User: Which surface does this nanobody cover on its target, an HTH cro/C1-type domain-containing protein?

Target: MKNKVRELRQAANMTQQQLAELVYVSSRTIISLEKGQYNPSLLLAYRIACVFGTTVENLYCLAENKALEDQQYEDLQ

Starting nanobody: QWQLVESGGGLVQAGGSLRLSCTASGFIFSLVYLGWYRQTAGNEREWVAFITSGGRIALADSVKGRFTISRDNAKNTVYLQMNSLKPEDTAVYYCAATTYSGEPRRHWGQGTPVTVSS

Advisor: It covers two helical patches and their adjoining loops, one around target Gln18 and Leu22, the other around Cys50 and Val51. CDR2 and nearby framework residues mainly meet the first, CDR1 and CDR3 the second. All structures and binding outcomes here are computed, not measured. Numbering is sequential along each chain, without an antibody scheme.

User: Suppose the nanobody takes A58L. What happens to binding?

Advisor: It is predicted to weaken greatly. Ala58 in CDR2 rests against target Gln18 and Leu22, and the variant has no reliable pose. Leucine probably needs more room than this spot offers.

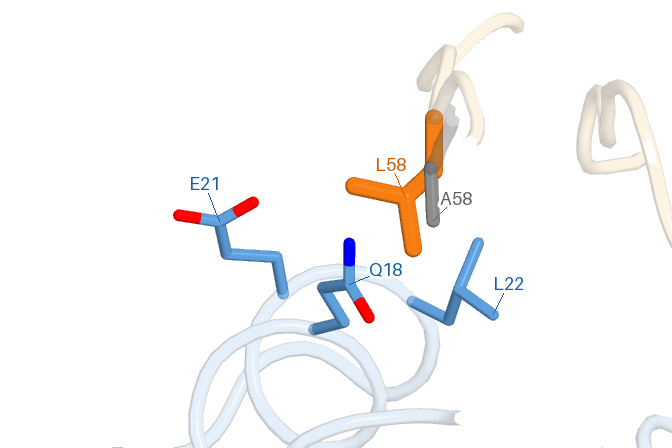
A58L beside target Gln18, Glu21 and Leu22, with the old side chain gray, the new one orange and target residues blue. Throughout, dashed lines are the polar contacts of just the one model drawn; the description keeps to bonds found in a majority of the models.

User: True or false: F50Y+L59F favors binding relative to the parent, the best design so far.

Advisor: False; predicted binding weakens. In the parent's CDR2, Phe50 touches target Leu22 and Val51, while Leu59's backbone hydrogen-bonds to target Gln18. A hydroxyl may suit that greasy patch poorly, but the variant cannot be placed confidently, and either substitution could be responsible.

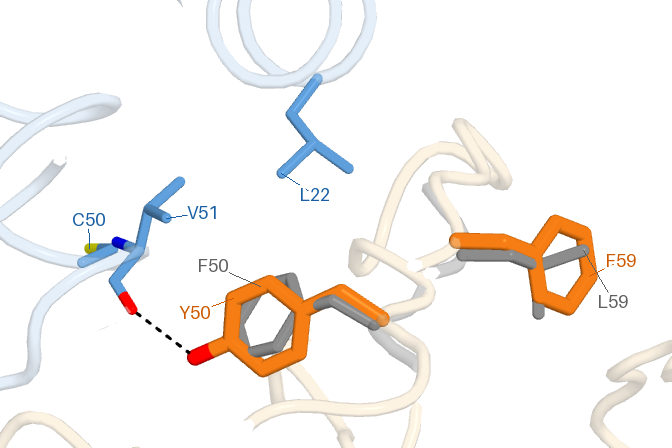
F50Y+L59F with target Leu22, Cys50 and Val51.

User: Does Y33Q+L59N make the association less stable?

Advisor: Yes, in the prediction. Tyr33 in CDR1 lies against target Cys50 and Val51, which polar glutamine may cover less well. The new contacts are uncertain, and the change at binder position 59 may contribute.

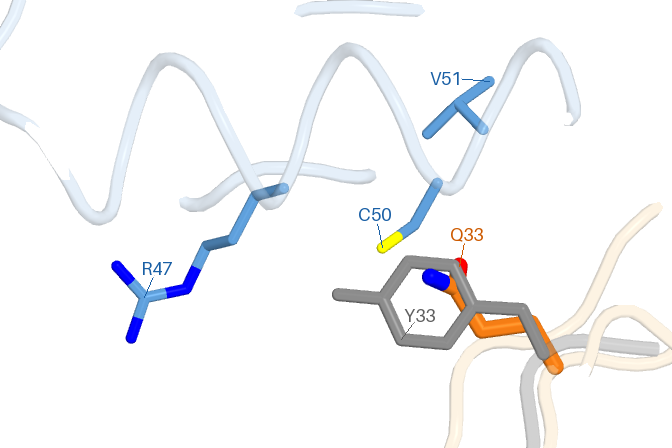
Y33Q with target Arg47, Cys50 and Val51.

User: Is the G54R variant a stronger binder than the parent?

Advisor: No, it is predicted to be weaker. Gly54 in CDR2 only grazes target Tyr24, and no dependable pose emerges with arginine. The loop may need glycine's small size or backbone freedom.

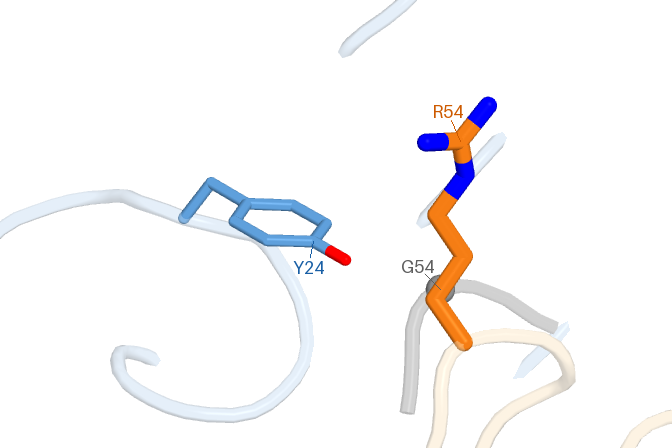
G54R with target Tyr24.

User: Does R56Y+E103S bind more or less avidly?

Advisor: Far less avidly, as modelled. Arg56 in CDR2 hydrogen-bonds to the backbone of target Glu21 and leans on Leu22 and Tyr24; Glu103 in CDR3 touches target Thr55. Tyrosine may not reproduce arginine's bond, but the variant's pose is unresolved and neither substitution is isolated.

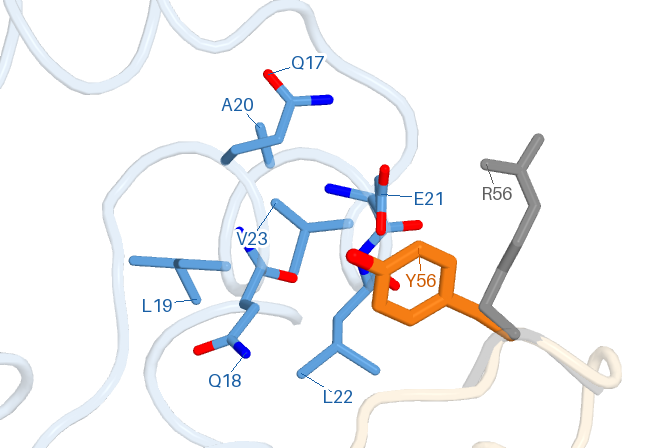
R56Y laid onto the parent's pose, with target residues Gln17 through Val23.

User: Suppose the next round brings Y33W+R106S. What happens?

Advisor: Predicted binding drops sharply, leaving no trustworthy pose. Tryptophan may crowd target Cys50 and Val51, where binder Tyr33 sits. Serine is probably too short to replace CDR3's Arg106, which bonds to the backbone of target Val51 and touches Phe52.

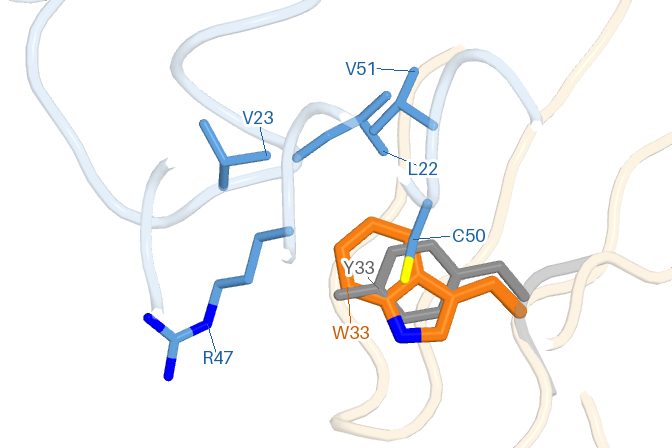
Y33W with target Leu22, Val23, Arg47, Cys50 and Val51.

User: True or false: F50Y+R105S favors binding.

Advisor: False; it is expected to disfavor binding. Arg105 in CDR3 merely brushes target Gly53, and the new contacts are unclear. Both pairs containing F50Y lose ground, which suggests, without proving, that a hydroxyl is unwelcome near target Leu22 and Val51.

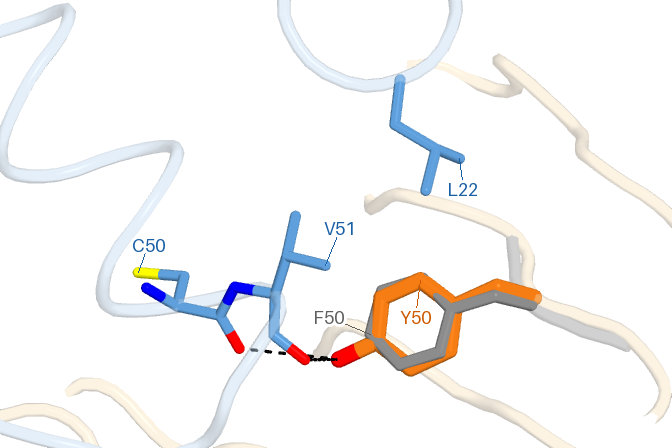
F50Y with target Leu22, Cys50 and Val51.

User: Does T52W+L59N destabilize the association?

Advisor: Yes, severely, by prediction. CDR2's compact Thr52 sits against target Leu22, where tryptophan may not fit. No convincing pose confirms this, and L59N could share the blame.

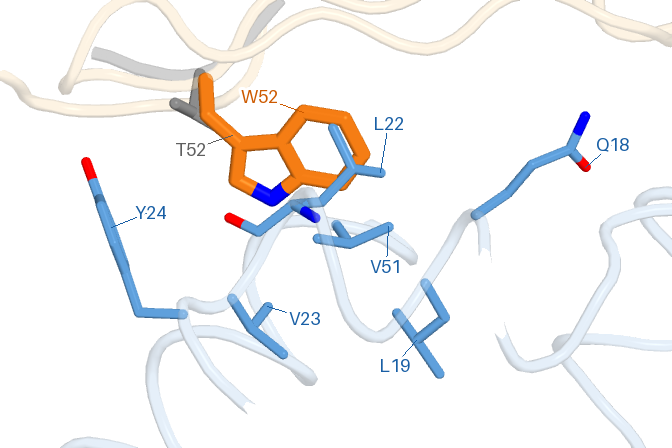
T52W laid onto the parent's pose, near target Gln18, Leu22, Tyr24 and Val51.

User: Is T52Y alone a stronger binder?

Advisor: No, it is computed to be far weaker. Threonine's contact with target Leu22 gives way to an uncertain pose. This single substitution supports the inference that binder position 52 has little room for a ring.

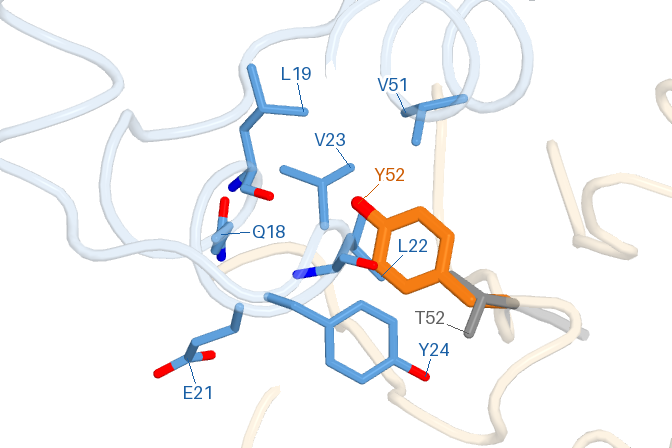
T52Y laid onto the parent's pose, near target Glu21, Leu22, Tyr24 and Val51.

User: Does F50M bind more or less avidly?

Advisor: Far more avidly in the prediction, and it becomes the parent. Methionine touches the same target residues as phenylalanine, Leu22 and Val51. Its flexible, nonpolar chain presumably molds to them better than a rigid ring.

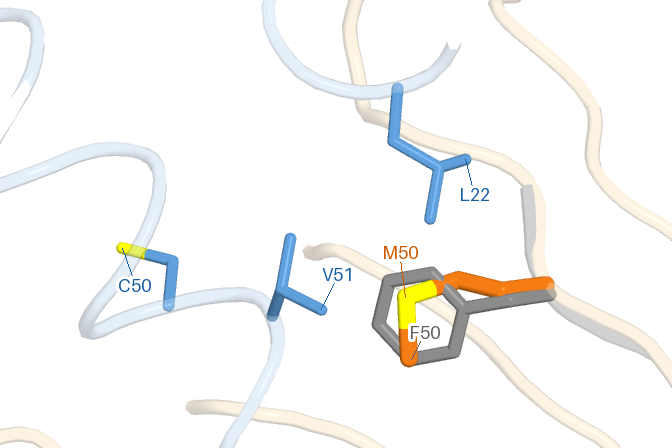
F50M with target Leu22, Cys50 and Val51.

User: Suppose V32L is added. What happens to binding?

Advisor: Little change is predicted, so the parent stays. Neither valine nor leucine at this CDR1 position keeps steady contact with the target.

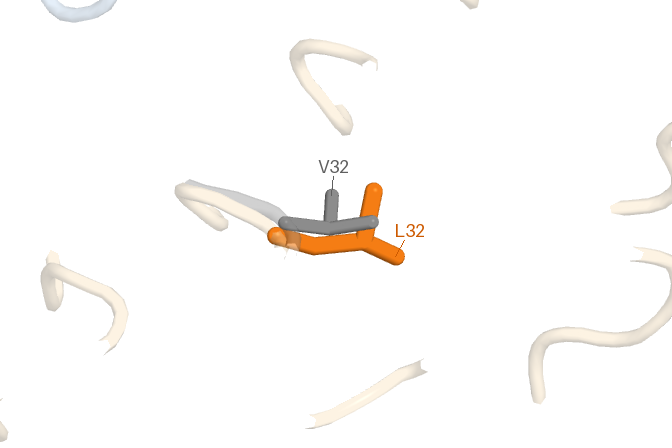
V32L, with no target residue close enough to draw.

User: True or false: Y33L favors binding.

Advisor: False; modelled binding weakens. Leucine keeps target Val51 but loses Cys50. Binder Arg56 also leaves target Leu22, and binder Arg106 loses its packing and backbone bond with target Phe52. A new hydrogen bond from binder Thr52 to target Tyr24 apparently cannot compensate for losing the broad ring.

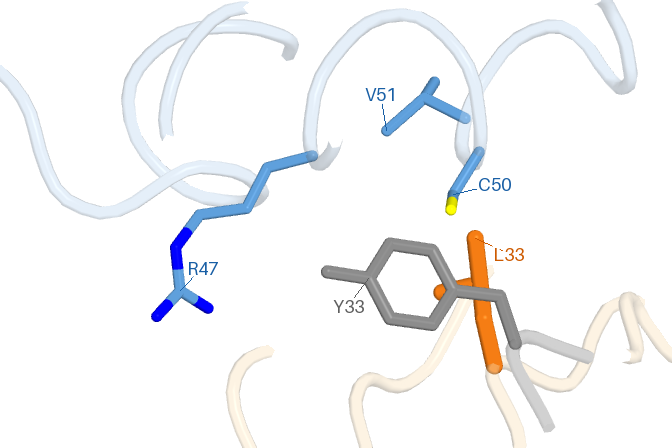
Y33L with target Arg47, Cys50 and Val51.

User: Does I57W+P104T make the association less stable?

Advisor: Yes, predicted stability falls. CDR2 position 57 skims target Glu21 and Leu22 either way. In CDR3, Pro104 touches target Tyr46, whereas threonine meets target Cys50, Gly53 and Thr54, bonding to Thr54's backbone. Binder Tyr33 and Thr52 gain hydrogen bonds too, although Arg56 loses target Leu22. These contacts do not explain the decline.

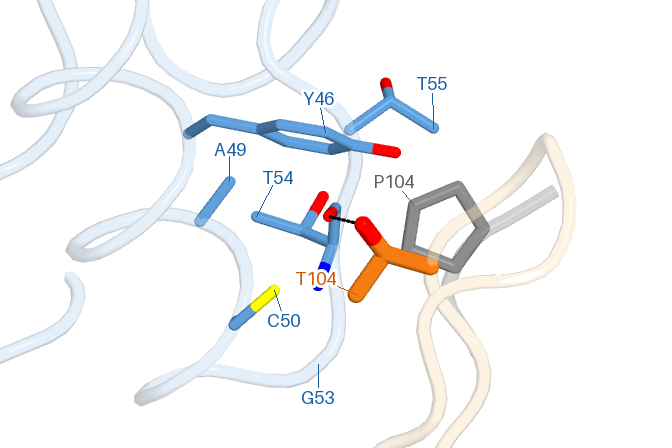
P104T with target Tyr46, Cys50, Gly53 and Thr54.

User: Is M50R+Y100V a stronger binder?

Advisor: No, it is predicted to be much weaker, with no settled pose. Arginine would put a charge where binder Met50 meets nonpolar target Leu22 and Val51. Valine removes the CDR3 ring resting on target Tyr46. Either could be costly.

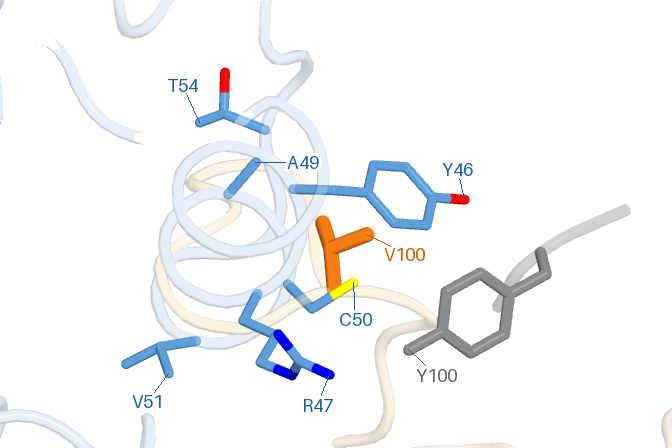
Y100V laid onto the parent's pose, near target Tyr46, Arg47 and Cys50.

User: Does L59S+P104E bind more or less avidly?

Advisor: More avidly, as computed, and both substitutions carry forward. Binder Ser59 keeps the backbone bond to target Gln18. Binder Glu104 gives up proline's contact with target Tyr46, but binder Thr98 now reaches target Gly53, and binder Arg105 reaches target Thr54 and Thr55. Removing proline may let CDR3 settle differently, though the credit belongs to the pair.

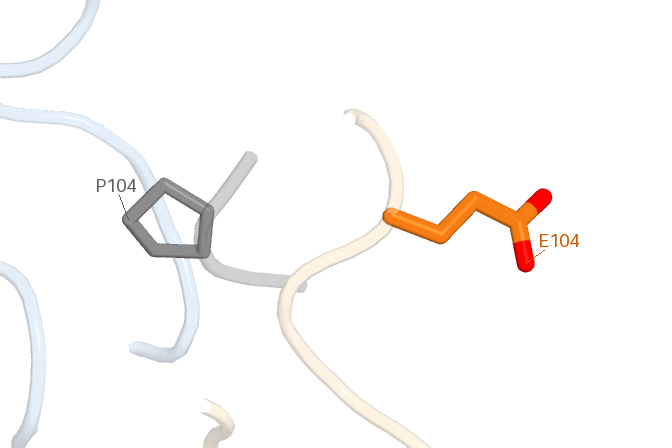
P104E, with the earlier binder laid onto the variant's pose and no target residue close enough to draw.

User: Suppose M50V+T98Y is introduced. What happens?

Advisor: Expected binding falls steeply. Binder Val50 keeps target Leu22 but loses Val51. In CDR3, Tyr98 spreads onto target Tyr46 and Thr54, trading threonine's bond to the Cys50 backbone for one to Thr54's. Meanwhile binder Trp47 and Asp61 lose target Gln18, and binder Arg106 loses its bond to target Val51. Together, the shorter and bulkier side chains may shift the nanobody.

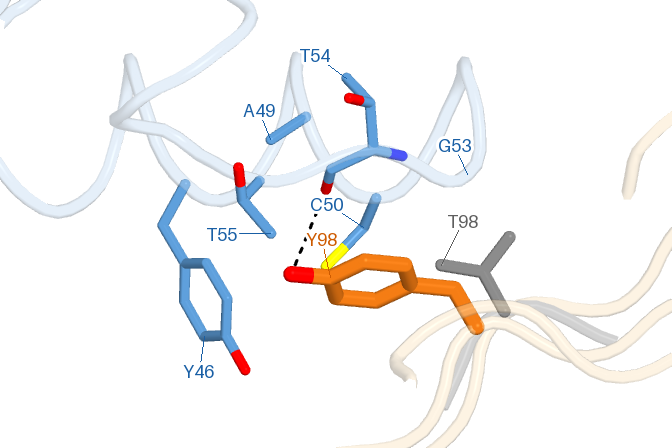
T98Y with target Tyr46, Cys50, Gly53 and Thr54.

User: True or false: V32L+T98N favors binding.

Advisor: True, by prediction, and this becomes the parent. Binder Thr98 bonds to the backbone of target Cys50; asparagine's amide reaches those of both Cys50 and Val51, though binder Arg106 loses target Gly53. Binder Leu32 makes no lasting contact and is neutral alone in an earlier round, so T98N probably supplies the gain.

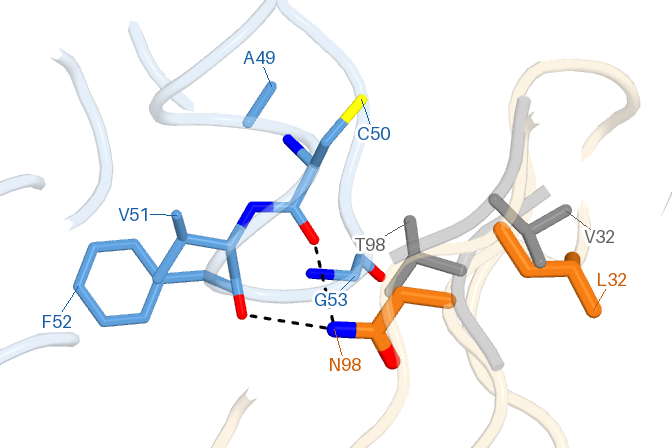
V32L+T98N with target residues Ala49 through Gly53.

User: Does M50F+T52S destabilize the association?

Advisor: Yes, modelled stability declines. Phenylalanine still meets target Leu22 and Val51, but serine, lacking threonine's methyl, scarcely reaches Leu22. Both may worsen the fit, despite new packing of binder Arg56 against target Glu21.

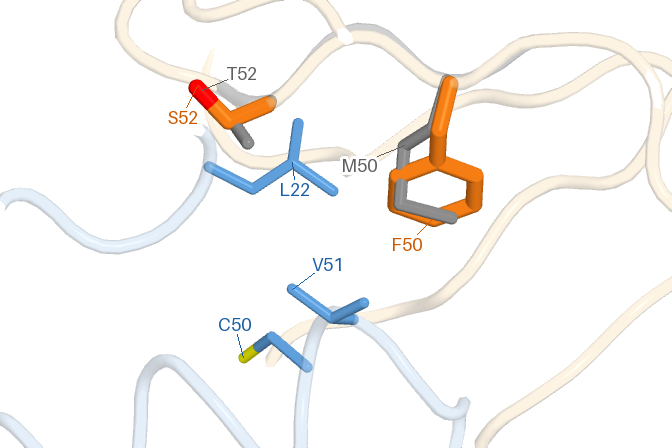
M50F+T52S with target Leu22, Cys50 and Val51.

User: Is M50Y a stronger binder than the parent?

Advisor: No, it is predicted to be far weaker. Tyrosine retains target Leu22 and Val51 and bonds to Val51's backbone, while binder Arg105 gains a bond to target Thr54's backbone. Accommodating a rigid ring and its hydroxyl presumably costs more than those bonds return.

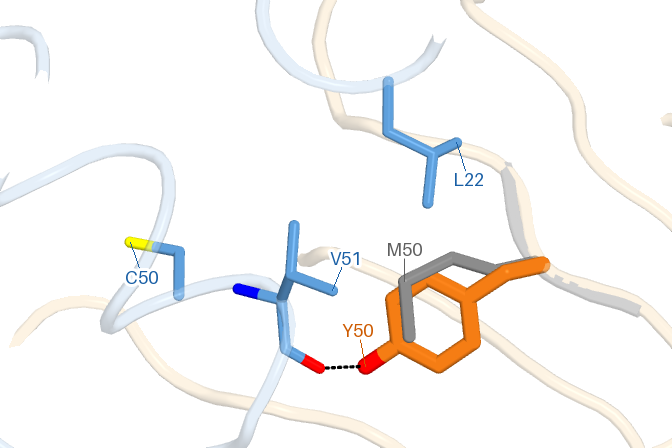
M50Y with target Leu22, Cys50 and Val51.

User: Which design is best overall, and what does this target want?

Advisor: The best carries V32L+F50M+L59S+T98N+P104E and is predicted to bind far better than the start, with a confidently modelled interface.

Its sequence: QWQLVESGGGLVQAGGSLRLSCTASGFIFSLLYLGWYRQTAGNEREWVAMITSGGRIASADSVKGRFTISRDNAKNTVYLQMNSLKPEDTAVYYCAANTYSGEERRHWGQGTPVTVSS

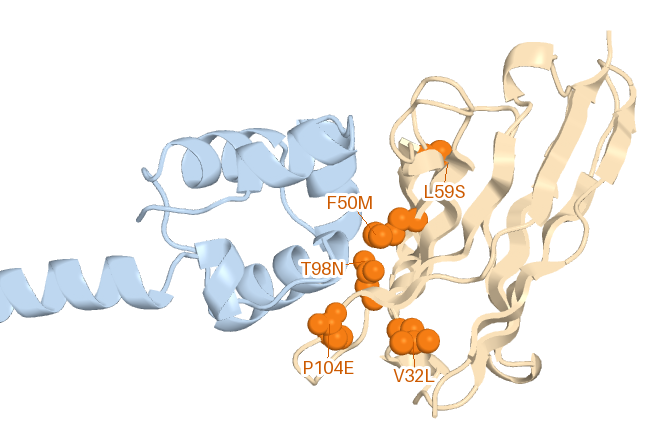
The final complex, with the target pale blue, the binder pale orange and side chains that differ from the start as orange spheres.

The predictions favor flexible, nonpolar methionine at binder position 50 against target Leu22 and Val51, with binder Tyr33 covering target Cys50 and Val51. Beside target Leu22, they favor the binder's compact Thr52 and Ala58.

Around this core, they favor polar side chains that reach the target's backbone: binder Asn98 to target Cys50 and Val51, binder Arg56 to target Glu21, and binder Arg106 to target Phe52. Target Gln18 is held by the binder's Trp47, Asp61 and Ser59 backbone, while binder position 104 needs no direct contact.

They disfavor rings at binder positions 50 and 52, extra bulk at 54 and 58, and leucine at 33. Extra hydrogen bonds alone do not ensure better predicted binding; the fit against target Leu22 and Val51 appears to come first.